Fitting a nanobody to ribosomal protein bS20

A surface that mixes alanines with charged side chains poses an awkward chemical problem. Alanine offers little to grip, while a charged group is costly to bury unless new partners replace the water around it. The site considered here, on small ribosomal subunit protein bS20 from Chelativorans sp., presented that mixture across two helices and the loop between them.

Target sequence: MANTTSAKKAVRKIARRTAINKTRRSRVRTYVRKVEEAIASGDKGAAEAALKAAQPELMRAATRGVLHKNTAARKVSRLARRVKTLNA

Starting nanobody: EVQLLESGGGEVQPGGSLRLSCAASGFTISDYYTSWYRQAPGKQREWVSTISIRGITIYAESVKGRFTISRDNAKNTLYLQMSSLRAEDTAVYYCAKKDRYYIGGRVYYIIYWGQGTLVTVKP

This is the structural model for those sequences.
């Protein structure tokens, strides 16, 4: 069994990582929400601009392990399809 | 009936500023997505900026950092504050109201346009 000092160190490390990942997930959600709002507006230009900003943020989240890379790629693909179907 | 009336256009020098206004009547401006578009001579109408119902603002890359979209709900008016104007900003500027509706499970948009206001950035 790990001693009490080793267990306390592990708990602090987990808490720090959890806080950082919460912030990273929240940032991703904000960018995705902007894309969804832009799509709802019907402005293809707005949706394209929002997606252009969101795509690197989704890819960074995958690189950082906040999202699985397949999840990030699927999300980008689904958003891009919705943007493509908008009329000007 | 829905009406959109743009004003505030004119001639300015490069680097100058203008504030465009779009007075809305027949609807409450904060209940809809509203946008600015522009059309330069011989070009297609292009999107400039959008403000969402929740107040989220989105800008075309070509104007980001120089233009600010806003609205005054008490005056039922949409604004475009333009600064650091360049020759390529010369265009007729239009405000637009977009209605969203569903037919057969599909979403459709109807766009109402104003008559436009001319902005000329002189050499």
């Amino acid at each position: 069994m790990a001693n009490t000092t080793s267990a306390k160190k592990a708990v602090r490390k987990i808490a720090r990582r959890t806080a950082i990942n919460k912030t990273r997930r929240s940032r991703v959600r904000t960018y995705v929400r902007k894309v969804e709002e832009a799509i709802a507006s019907g402005d293809k230009g707005a949706a394209e601009a929002a997606l252009k900003a969101a795509q690197p943020e989704l890819m960074r989240a995958a690189t950082r392990g906040v999202l699985h890379k397949n999840t990030a790629a699927r999300k980008v693909s689904r958003l891009a399809r919705r943007v493509k179907t908008l009329n000007a | 009936e829905v009406q959109l009336l743009e004003s505030g256009g004119g001639e300015v020098q490069p680097g100058g500023s203008l504030r465009l206004s779009c007075a809305a009547s027949g609807f409450t401006i904060s209940d809809y997505y509203t946008s600015w578009y522009r059309q330069a001579p011989g070009k297609q109408r292009e999107w400039v900026s959008t403000i969402s119902i929740r107040g989220i603002t989105i800008y075309a890359e070509s104007v980001k950092g120089r233009f600010t979209i806003s609205r005054d709900n008490a005056k039922n008016t949409l604004y475009l504050q333009m600064s650091s104007l360049r020759a390529e900003d010369t265009a007729v500027y239009y405000c637009a109201k977009k209605d969203r509706y569903y037919i057969g499970g599909r979403v459709y948009y109807i766009i109402y346009w104003g008559q436009g206001t001319l902005v000329t950035v002189k050499p």

All structures and outcomes below were computed, and none was confirmed by experiment. Residues are numbered sequentially along each chain, and they belong to the nanobody unless labelled as the target's. Each trial was compared with the parent, the best design up to that point, and its mutations were carried forward only where stated.

1. Ser35 to Leu and Ile58 to Met changed a CDR1 serine hydrogen-bonded to target Asp43 and a CDR2 isoleucine resting on target Ala38 and Ala46. Incorporating them was predicted to reduce affinity sharply. No reliable complex emerged, though leucine's inability to hydrogen-bond to the aspartate was a plausible cause.

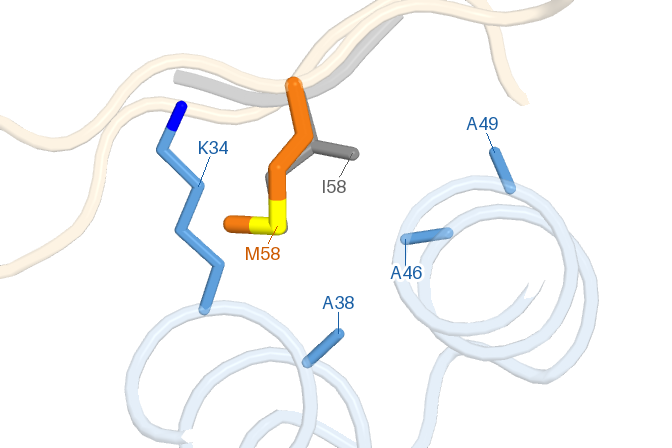
Ile58 to Met, with the old side chain in gray, the new one in orange, and target Lys34, Ala38, Ala46 and Ala49 in blue. These views use one predicted model apiece and draw its polar contacts as dashes; the description keeps to bonds found in a majority of the models.

2. Asp31 to Asn altered a CDR1 position with no lasting target contact, and Ile58 to Phe altered the residue over target Ala38 and Ala46. When binding was modelled, the variant bound far more strongly than the parent and replaced it. Phe58 kept both alanines and also reached target Lys34 and Ala50, while Asn31 stayed out of contact. The broad ring probably covered this shallow patch better, although it was not tested alone.

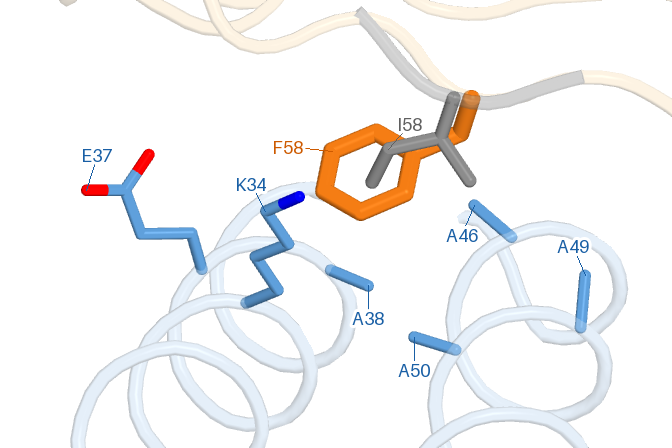
Ile58 to Phe beside target Lys34, Ala38, Ala46 and Ala50.

3. Ile56 to Val shortened a CDR2 side chain lying against target Lys34, and Ile103 to Glu charged a CDR3 position off the interface. The pair seemed to leave predicted affinity higher, and this variant became the parent. Val56 still met target Lys34, while Ser52 lost its hydrogen bond to target Glu37. The contacts did not explain the gain.

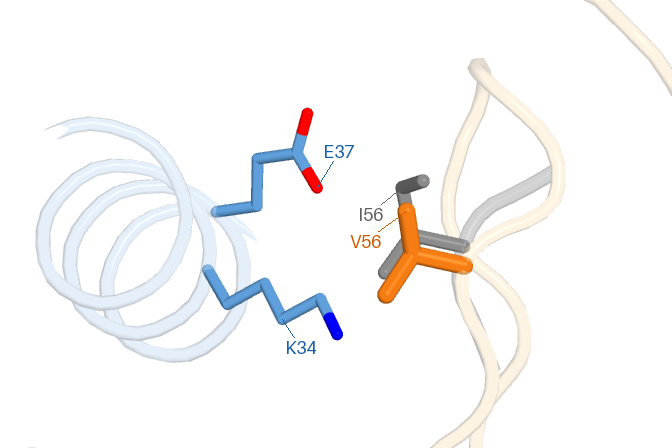
Ile56 to Val near target Lys34 and Glu37.

4. Phe58 to Ile removed the ring from the target's alanine patch. Lys98 to Arg changed a CDR3 residue that formed a salt bridge with target Asp43 and a hydrogen bond to the backbone of target Gly42. This variant was predicted to be a much weaker binder than the parent. Arg98 kept those links, but Ile58 touched only target Ala38, and Ser35 and Thr50 lost their hydrogen bonds to target Asp43. Poorer coverage of the patch was a likely contributor.

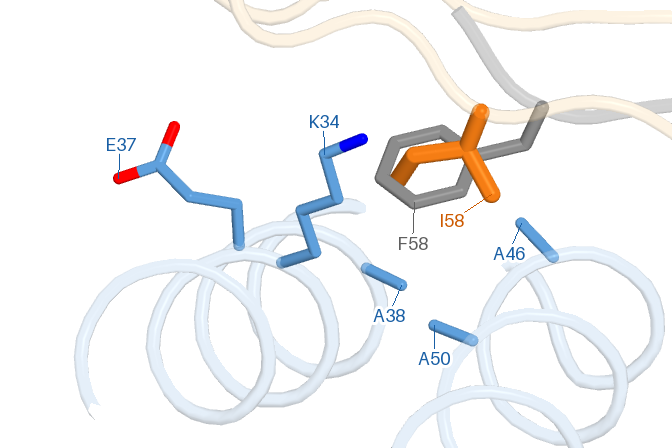
Phe58 to Ile with target Lys34, Ala38, Ala46 and Ala50.

5. Tyr59 to Phe changed a CDR2 residue that grazed target Ala49. Tyr109 to Asp replaced a CDR3 ring that lay on target Gly42 and hydrogen-bonded to the backbone of target Ile39. The main finding was that the pair left the predicted interaction about as strong as before, so the parent stayed. Asp109 bonded to target Asn87 and the nanobody shifted, so that new packing by Tyr33 and Thr50 may have offset the lost contacts.

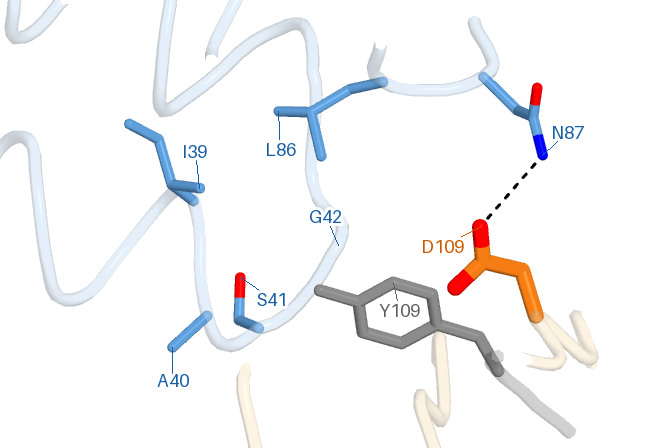
Tyr109 to Asp near target Ile39, Gly42 and Asn87.

6. Arg54 to Met neutralized a CDR2 residue that lay against target Arg33 and formed a salt bridge with target Glu37, while Tyr109 to Trp enlarged the ring by target Ile39 and Gly42. The prediction was that this variant might well bind less tightly than the parent. Met54 rested on target Glu37 and Trp109 on target Ser41 and Gly42, apparently a poor exchange for the salt bridge and backbone hydrogen bond.

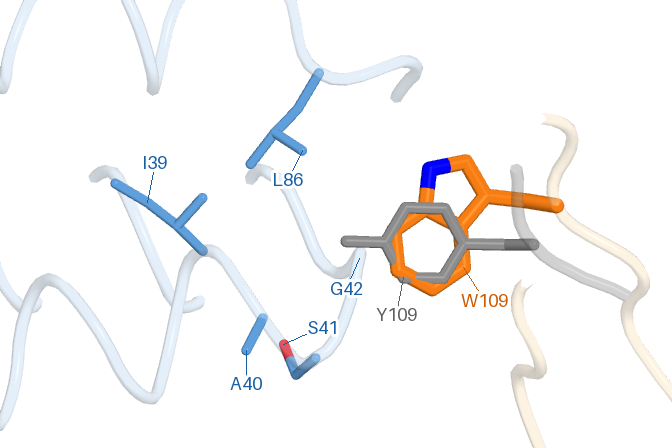
Tyr109 to Trp beside target Ile39, Ser41 and Gly42.

7. Asn31 to Asp, off the interface, accompanied Val56 to Ile at target Lys34, Lys98 to Arg at target Gly42 and Asp43, and Arg100 to Ala, where CDR3 brushed target Ala40. Together they were expected to cut affinity severely. The variant could not be placed with confidence, leaving the cause unresolved.

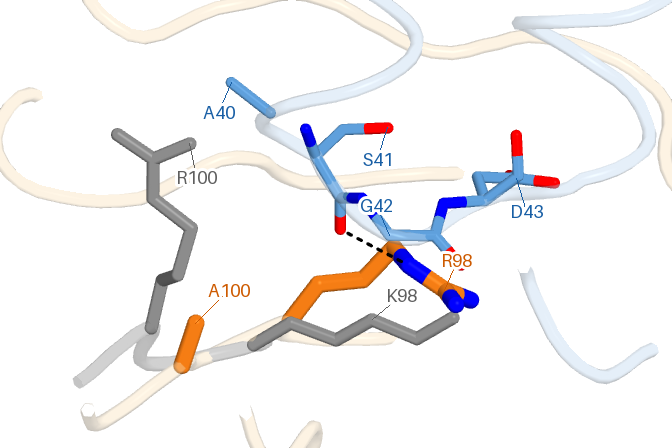
Lys98 to Arg and Arg100 to Ala with target Ala40, Ser41, Gly42 and Asp43.

8. Ser52 to Lys, Arg54 to Lys, Val56 to Leu and Tyr59 to Met remodelled CDR2. Arg54 and Val56 had engaged target Arg33, Lys34 and Glu37, while Ser52 and Tyr59 had skimmed target Glu37 and Ala49. In the computed assessment, the variant bound far less strongly than the parent. There was no trustworthy pose, so crowding against the target helix remained only a guess.

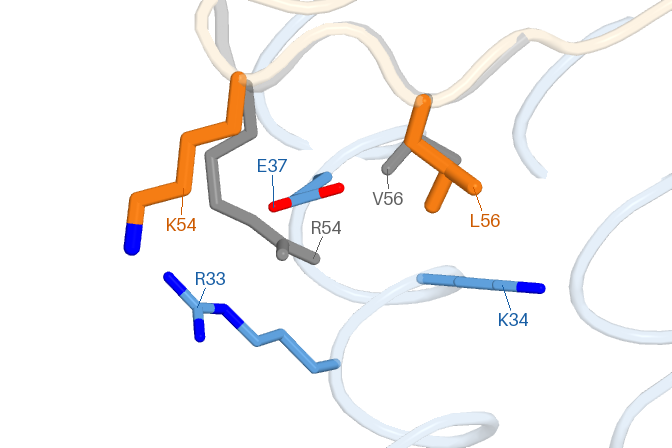
Arg54 to Lys and Val56 to Leu, laid onto the parent's pose, near target Arg33, Lys34 and Glu37.

9. Arg54 to Asp reversed the charge paired with target Glu37, and Tyr109 to Asn removed the ring by target Ile39 and Gly42. These mutations appeared to leave modelled affinity lower. The nanobody shifted, Asn109 only grazed target Gly42 and Asn87, and Asp54 sat near target Glu37, probably turning attraction into repulsion.

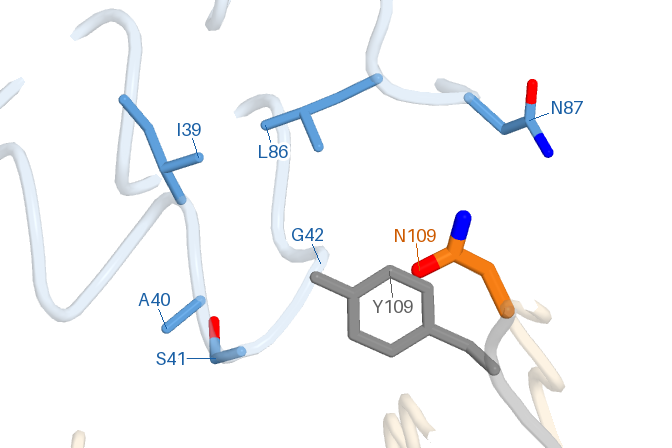
Tyr109 to Asn near target Ile39, Gly42 and Asn87.

10. Phe58 to Gln put a polar group in place of the ring on the target's alanines, and Lys98 to Leu removed the charge paired with target Asp43. The result was a far weaker predicted binder than the parent. No dependable structure emerged, but each new side chain seemed chemically mismatched to the old one's partners.

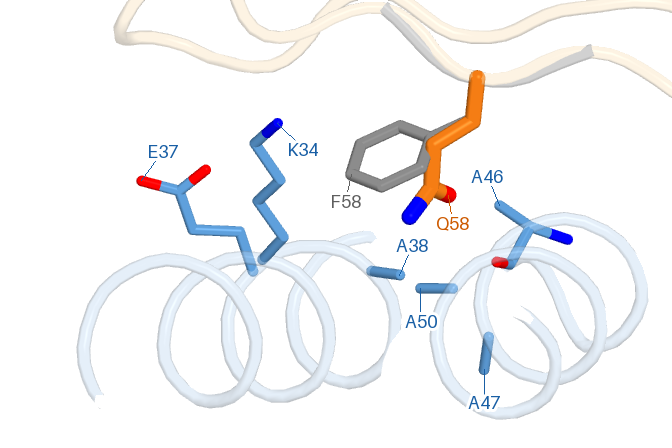
Phe58 to Gln, laid onto the parent's pose, with target Lys34, Ala38, Ala46 and Ala50.

11. Asn31 to Thr, Thr34 to Met and Ile110 to Thr changed residues without steady target contacts, while Lys98 to Arg changed the partner of target Gly42 and Asp43. The thing to know about this set was that it strengthened the predicted interaction, making it the new parent. Arg98 made the same contacts as lysine, and the others stayed off the target. Arginine's broader charged group or indirect support of the loops may have helped, but the contacts could not say which.

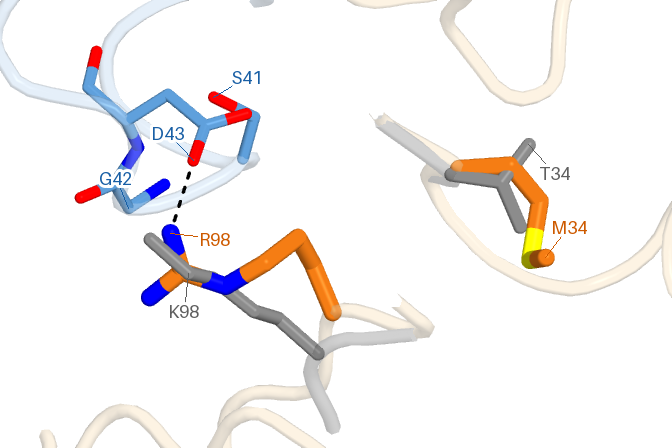
Lys98 to Arg and Thr34 to Met with target Ser41, Gly42 and Asp43.

12. Tyr33 to Trp enlarged a CDR1 ring on target Glu37, Ala40 and Ser41, and Thr50 to Leu removed a CDR2 hydroxyl bonded to target Asp43. On the prediction, this variant might well bind far less tightly than the parent. Trp33 lost target Glu37, and Leu50 lay against target Ser41 and Ala46. Depriving the aspartate of a polar partner probably contributed.

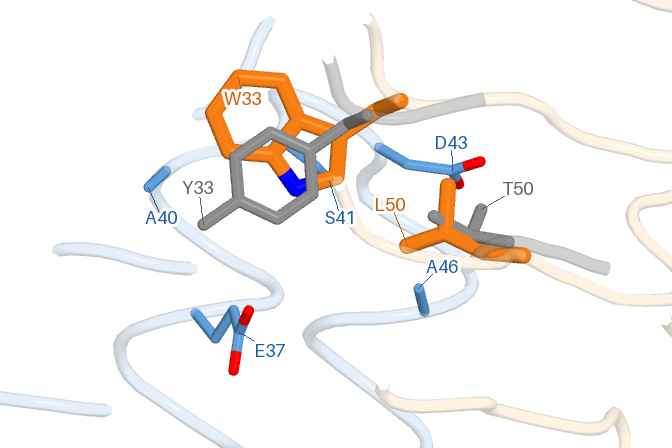
Tyr33 to Trp and Thr50 to Leu among target Glu37, Ala40, Ser41, Asp43 and Ala46.

13. Val56 to Ile added bulk at target Lys34, and Arg100 to Ala truncated a side chain that now rested on target Ala40. Incorporating both greatly reduced computed affinity. Ile56 kept its contact, but Ala100 no longer reached the target and Tyr33 slipped off target Glu37. Either mutation could have been responsible.

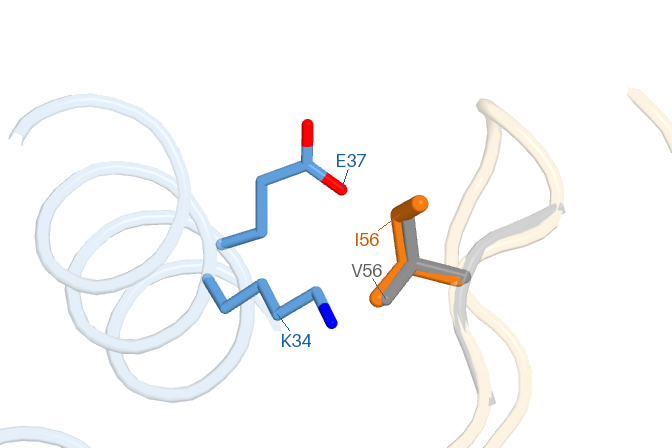
Val56 to Ile beside target Lys34 and Glu37.

14. Tyr33 to Phe took the hydroxyl from the ring on target Glu37, Ala40 and Ser41, and Ser35 to Asn lengthened a hydrogen-bond partner of target Asp43. Modelled against the target, the variant bound much less strongly than the parent. Phe33 preserved the packing, but Asn35 hardly met the aspartate, and Thr50 and Tyr109 lost their hydrogen bonds to the target. The polar network seemed sensitive to small changes in shape.

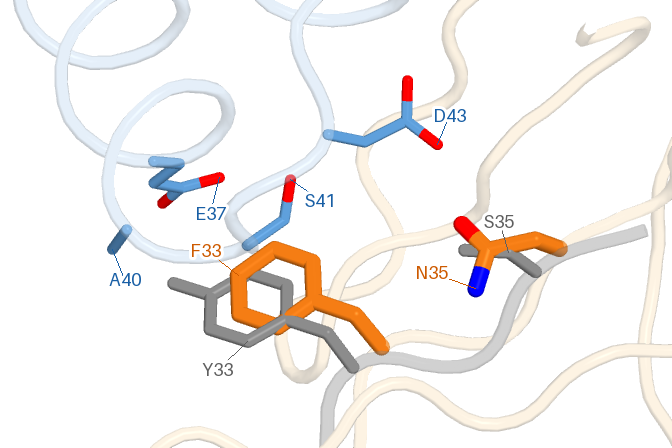
Tyr33 to Phe and Ser35 to Asn with target Glu37, Ala40, Ser41 and Asp43.

15. Tyr33 to Trp, over target Glu37, Ala40 and Ser41, joined Ser35 to Asn and Thr50 to His, both at target Asp43, and Tyr59 to Val, at the edge of target Ala49. The combination seemed to leave predicted affinity far lower. Asn35 and His50 both bonded to the aspartate, but Trp33 lost target Glu37, Phe58 lost target Ala38, and Tyr109 lost its backbone bond. The larger side chains may have kept local bonds at the expense of the surrounding fit.

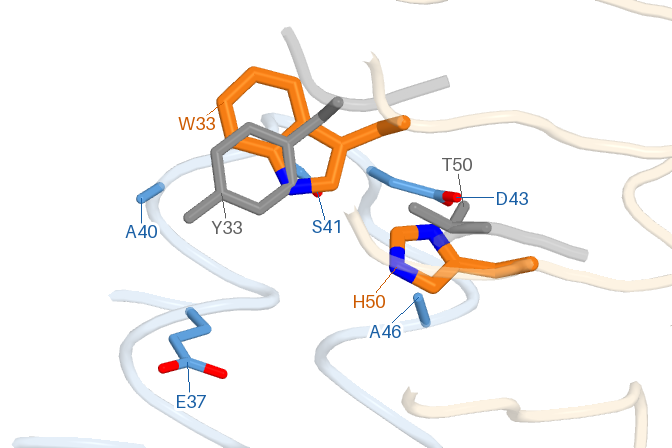
Tyr33 to Trp and Thr50 to His near target Glu37, Ser41, Asp43 and Ala46.

16. Ser35 to Ala deleted a hydroxyl bonded to target Asp43, and Phe58 to Leu shrank the residue covering the target's alanine patch. This variant was a much weaker binder than the parent in the prediction. Ala35 and Thr50 made no bond to the aspartate, and Leu58 retained only target Lys34 and Ala38, so both polar and nonpolar losses probably counted.

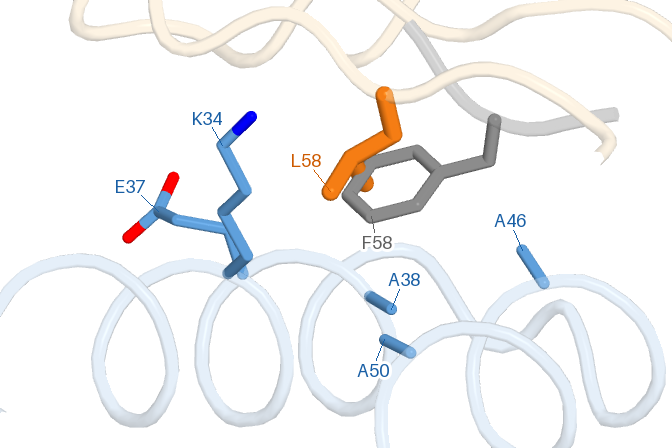
Phe58 to Leu with target Lys34, Ala38, Ala46 and Ala50.

17. Tyr33 to Arg replaced the ring on target Glu37, Ala40 and Ser41. Tyr109 to His replaced one that bonded to target Ile39 and now covered target Ala40, Ser41, Gly42 and Leu86. The upshot was a greatly weakened predicted interaction. No convincing pose was found, though losing both tyrosines around the end of the target helix was a possible cause.

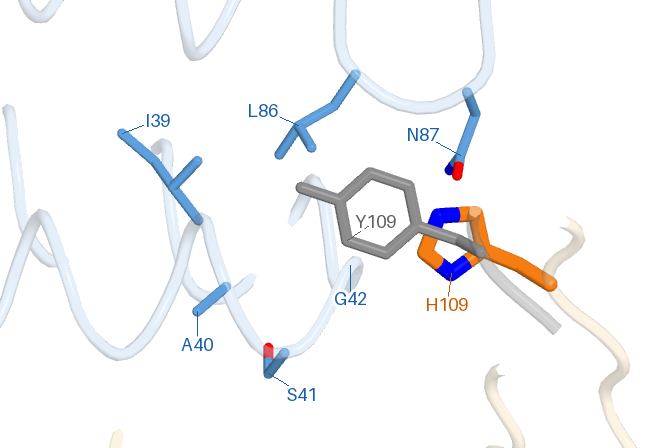
Tyr109 to His near target Ile39, Ala40, Ser41, Gly42 and Leu86.

18. Val56 to Ile and Arg98 to Lys restored the starting residues facing target Lys34 and target Gly42 and Asp43, respectively. As modelled, this variant might well bind much less tightly than the parent. Lys98 kept the salt bridge but lost target Gly42, Ile56 made only glancing contacts, and Tyr33 left target Glu37. Preserving charge and hydrophobicity apparently did not preserve the fit.

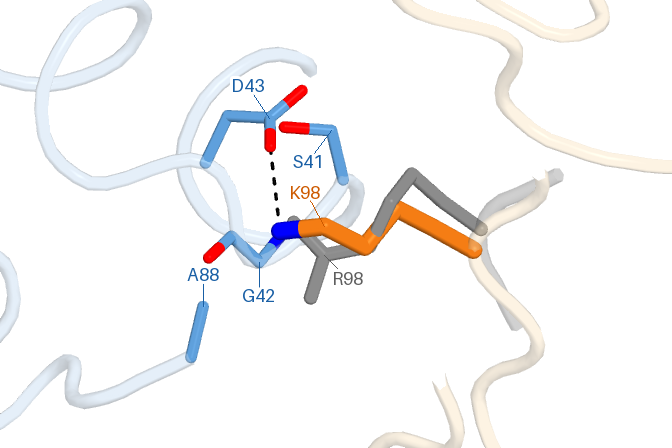
Arg98 to Lys beside target Ser41, Gly42 and Asp43.

19. Val56 to Ile and Phe58 to Ile changed the residues on target Lys34 and the alanine patch, while Val107 to Pro and Ile111 to Thr changed CDR3 positions off the interface. Incorporating them was predicted to lower affinity steeply. Ile56 spread onto target Arg33 and Glu37, but Ile58 reached only target Ala38 and Ala46, and Arg54 lost its salt bridge. Those losses likely outweighed the added contacts.

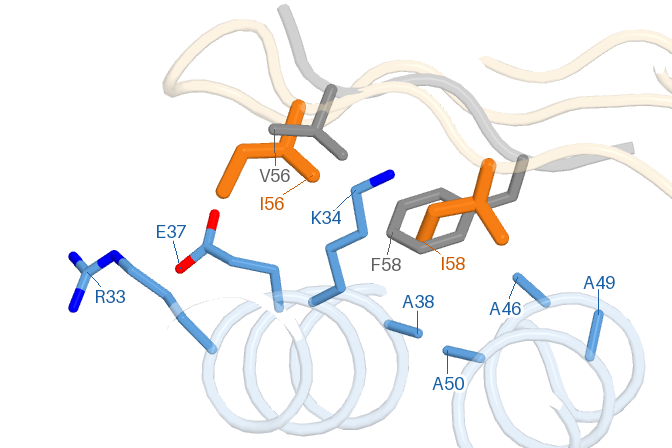
Phe58 to Ile and Val56 to Ile with target Arg33, Lys34, Glu37, Ala38, Ala46 and Ala50.

The best design came from trial 11 and was predicted to bind far better than the start, with a confidently modelled interface. It carried Asp31 to Thr, Thr34 to Met, Ile56 to Val, Ile58 to Phe, Lys98 to Arg, Ile103 to Glu and Ile110 to Thr.

Final nanobody: EVQLLESGGGEVQPGGSLRLSCAASGFTISTYYMSWYRQAPGKQREWVSTISIRGVTFYAESVKGRFTISRDNAKNTLYLQMSSLRAEDTAVYYCAKRDRYYEGGRVYYTIYWGQGTLVTVKP

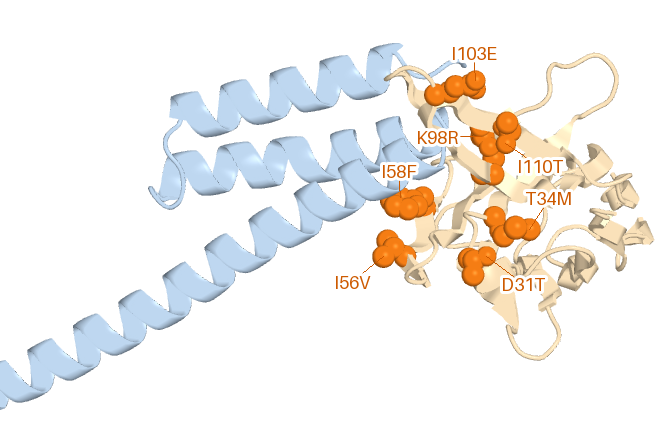
The final complex, with the target in pale blue, the nanobody in pale orange and the side chains that differ from the start as orange spheres.

Because mutations always came in groups, the preferences at single positions remained inferences. The predictions favored surrounding target Asp43 with polar partners: small hydroxyl side chains at 35 and 50, framework Tyr37, and a positive residue at 98, best represented by an arginine that also held the backbone of target Gly42. They favored broad aromatic faces on the target's alanines, supplied by Phe58 and framework Trp47. Around that core, they favored Tyr33 and Arg100 near target Ala40, Arg54 paired with target Glu37, and a compact valine at 56. Tyrosine suited position 109, although one variant shifted and did about as well without it.

The changes to avoid, by these predictions, were bulkier or nonpolar residues at 35 and 50, nonaromatic residues at 58, a return to larger side chains at 56, replacement of Tyr33, and loss of the positive charge at 54 or 98.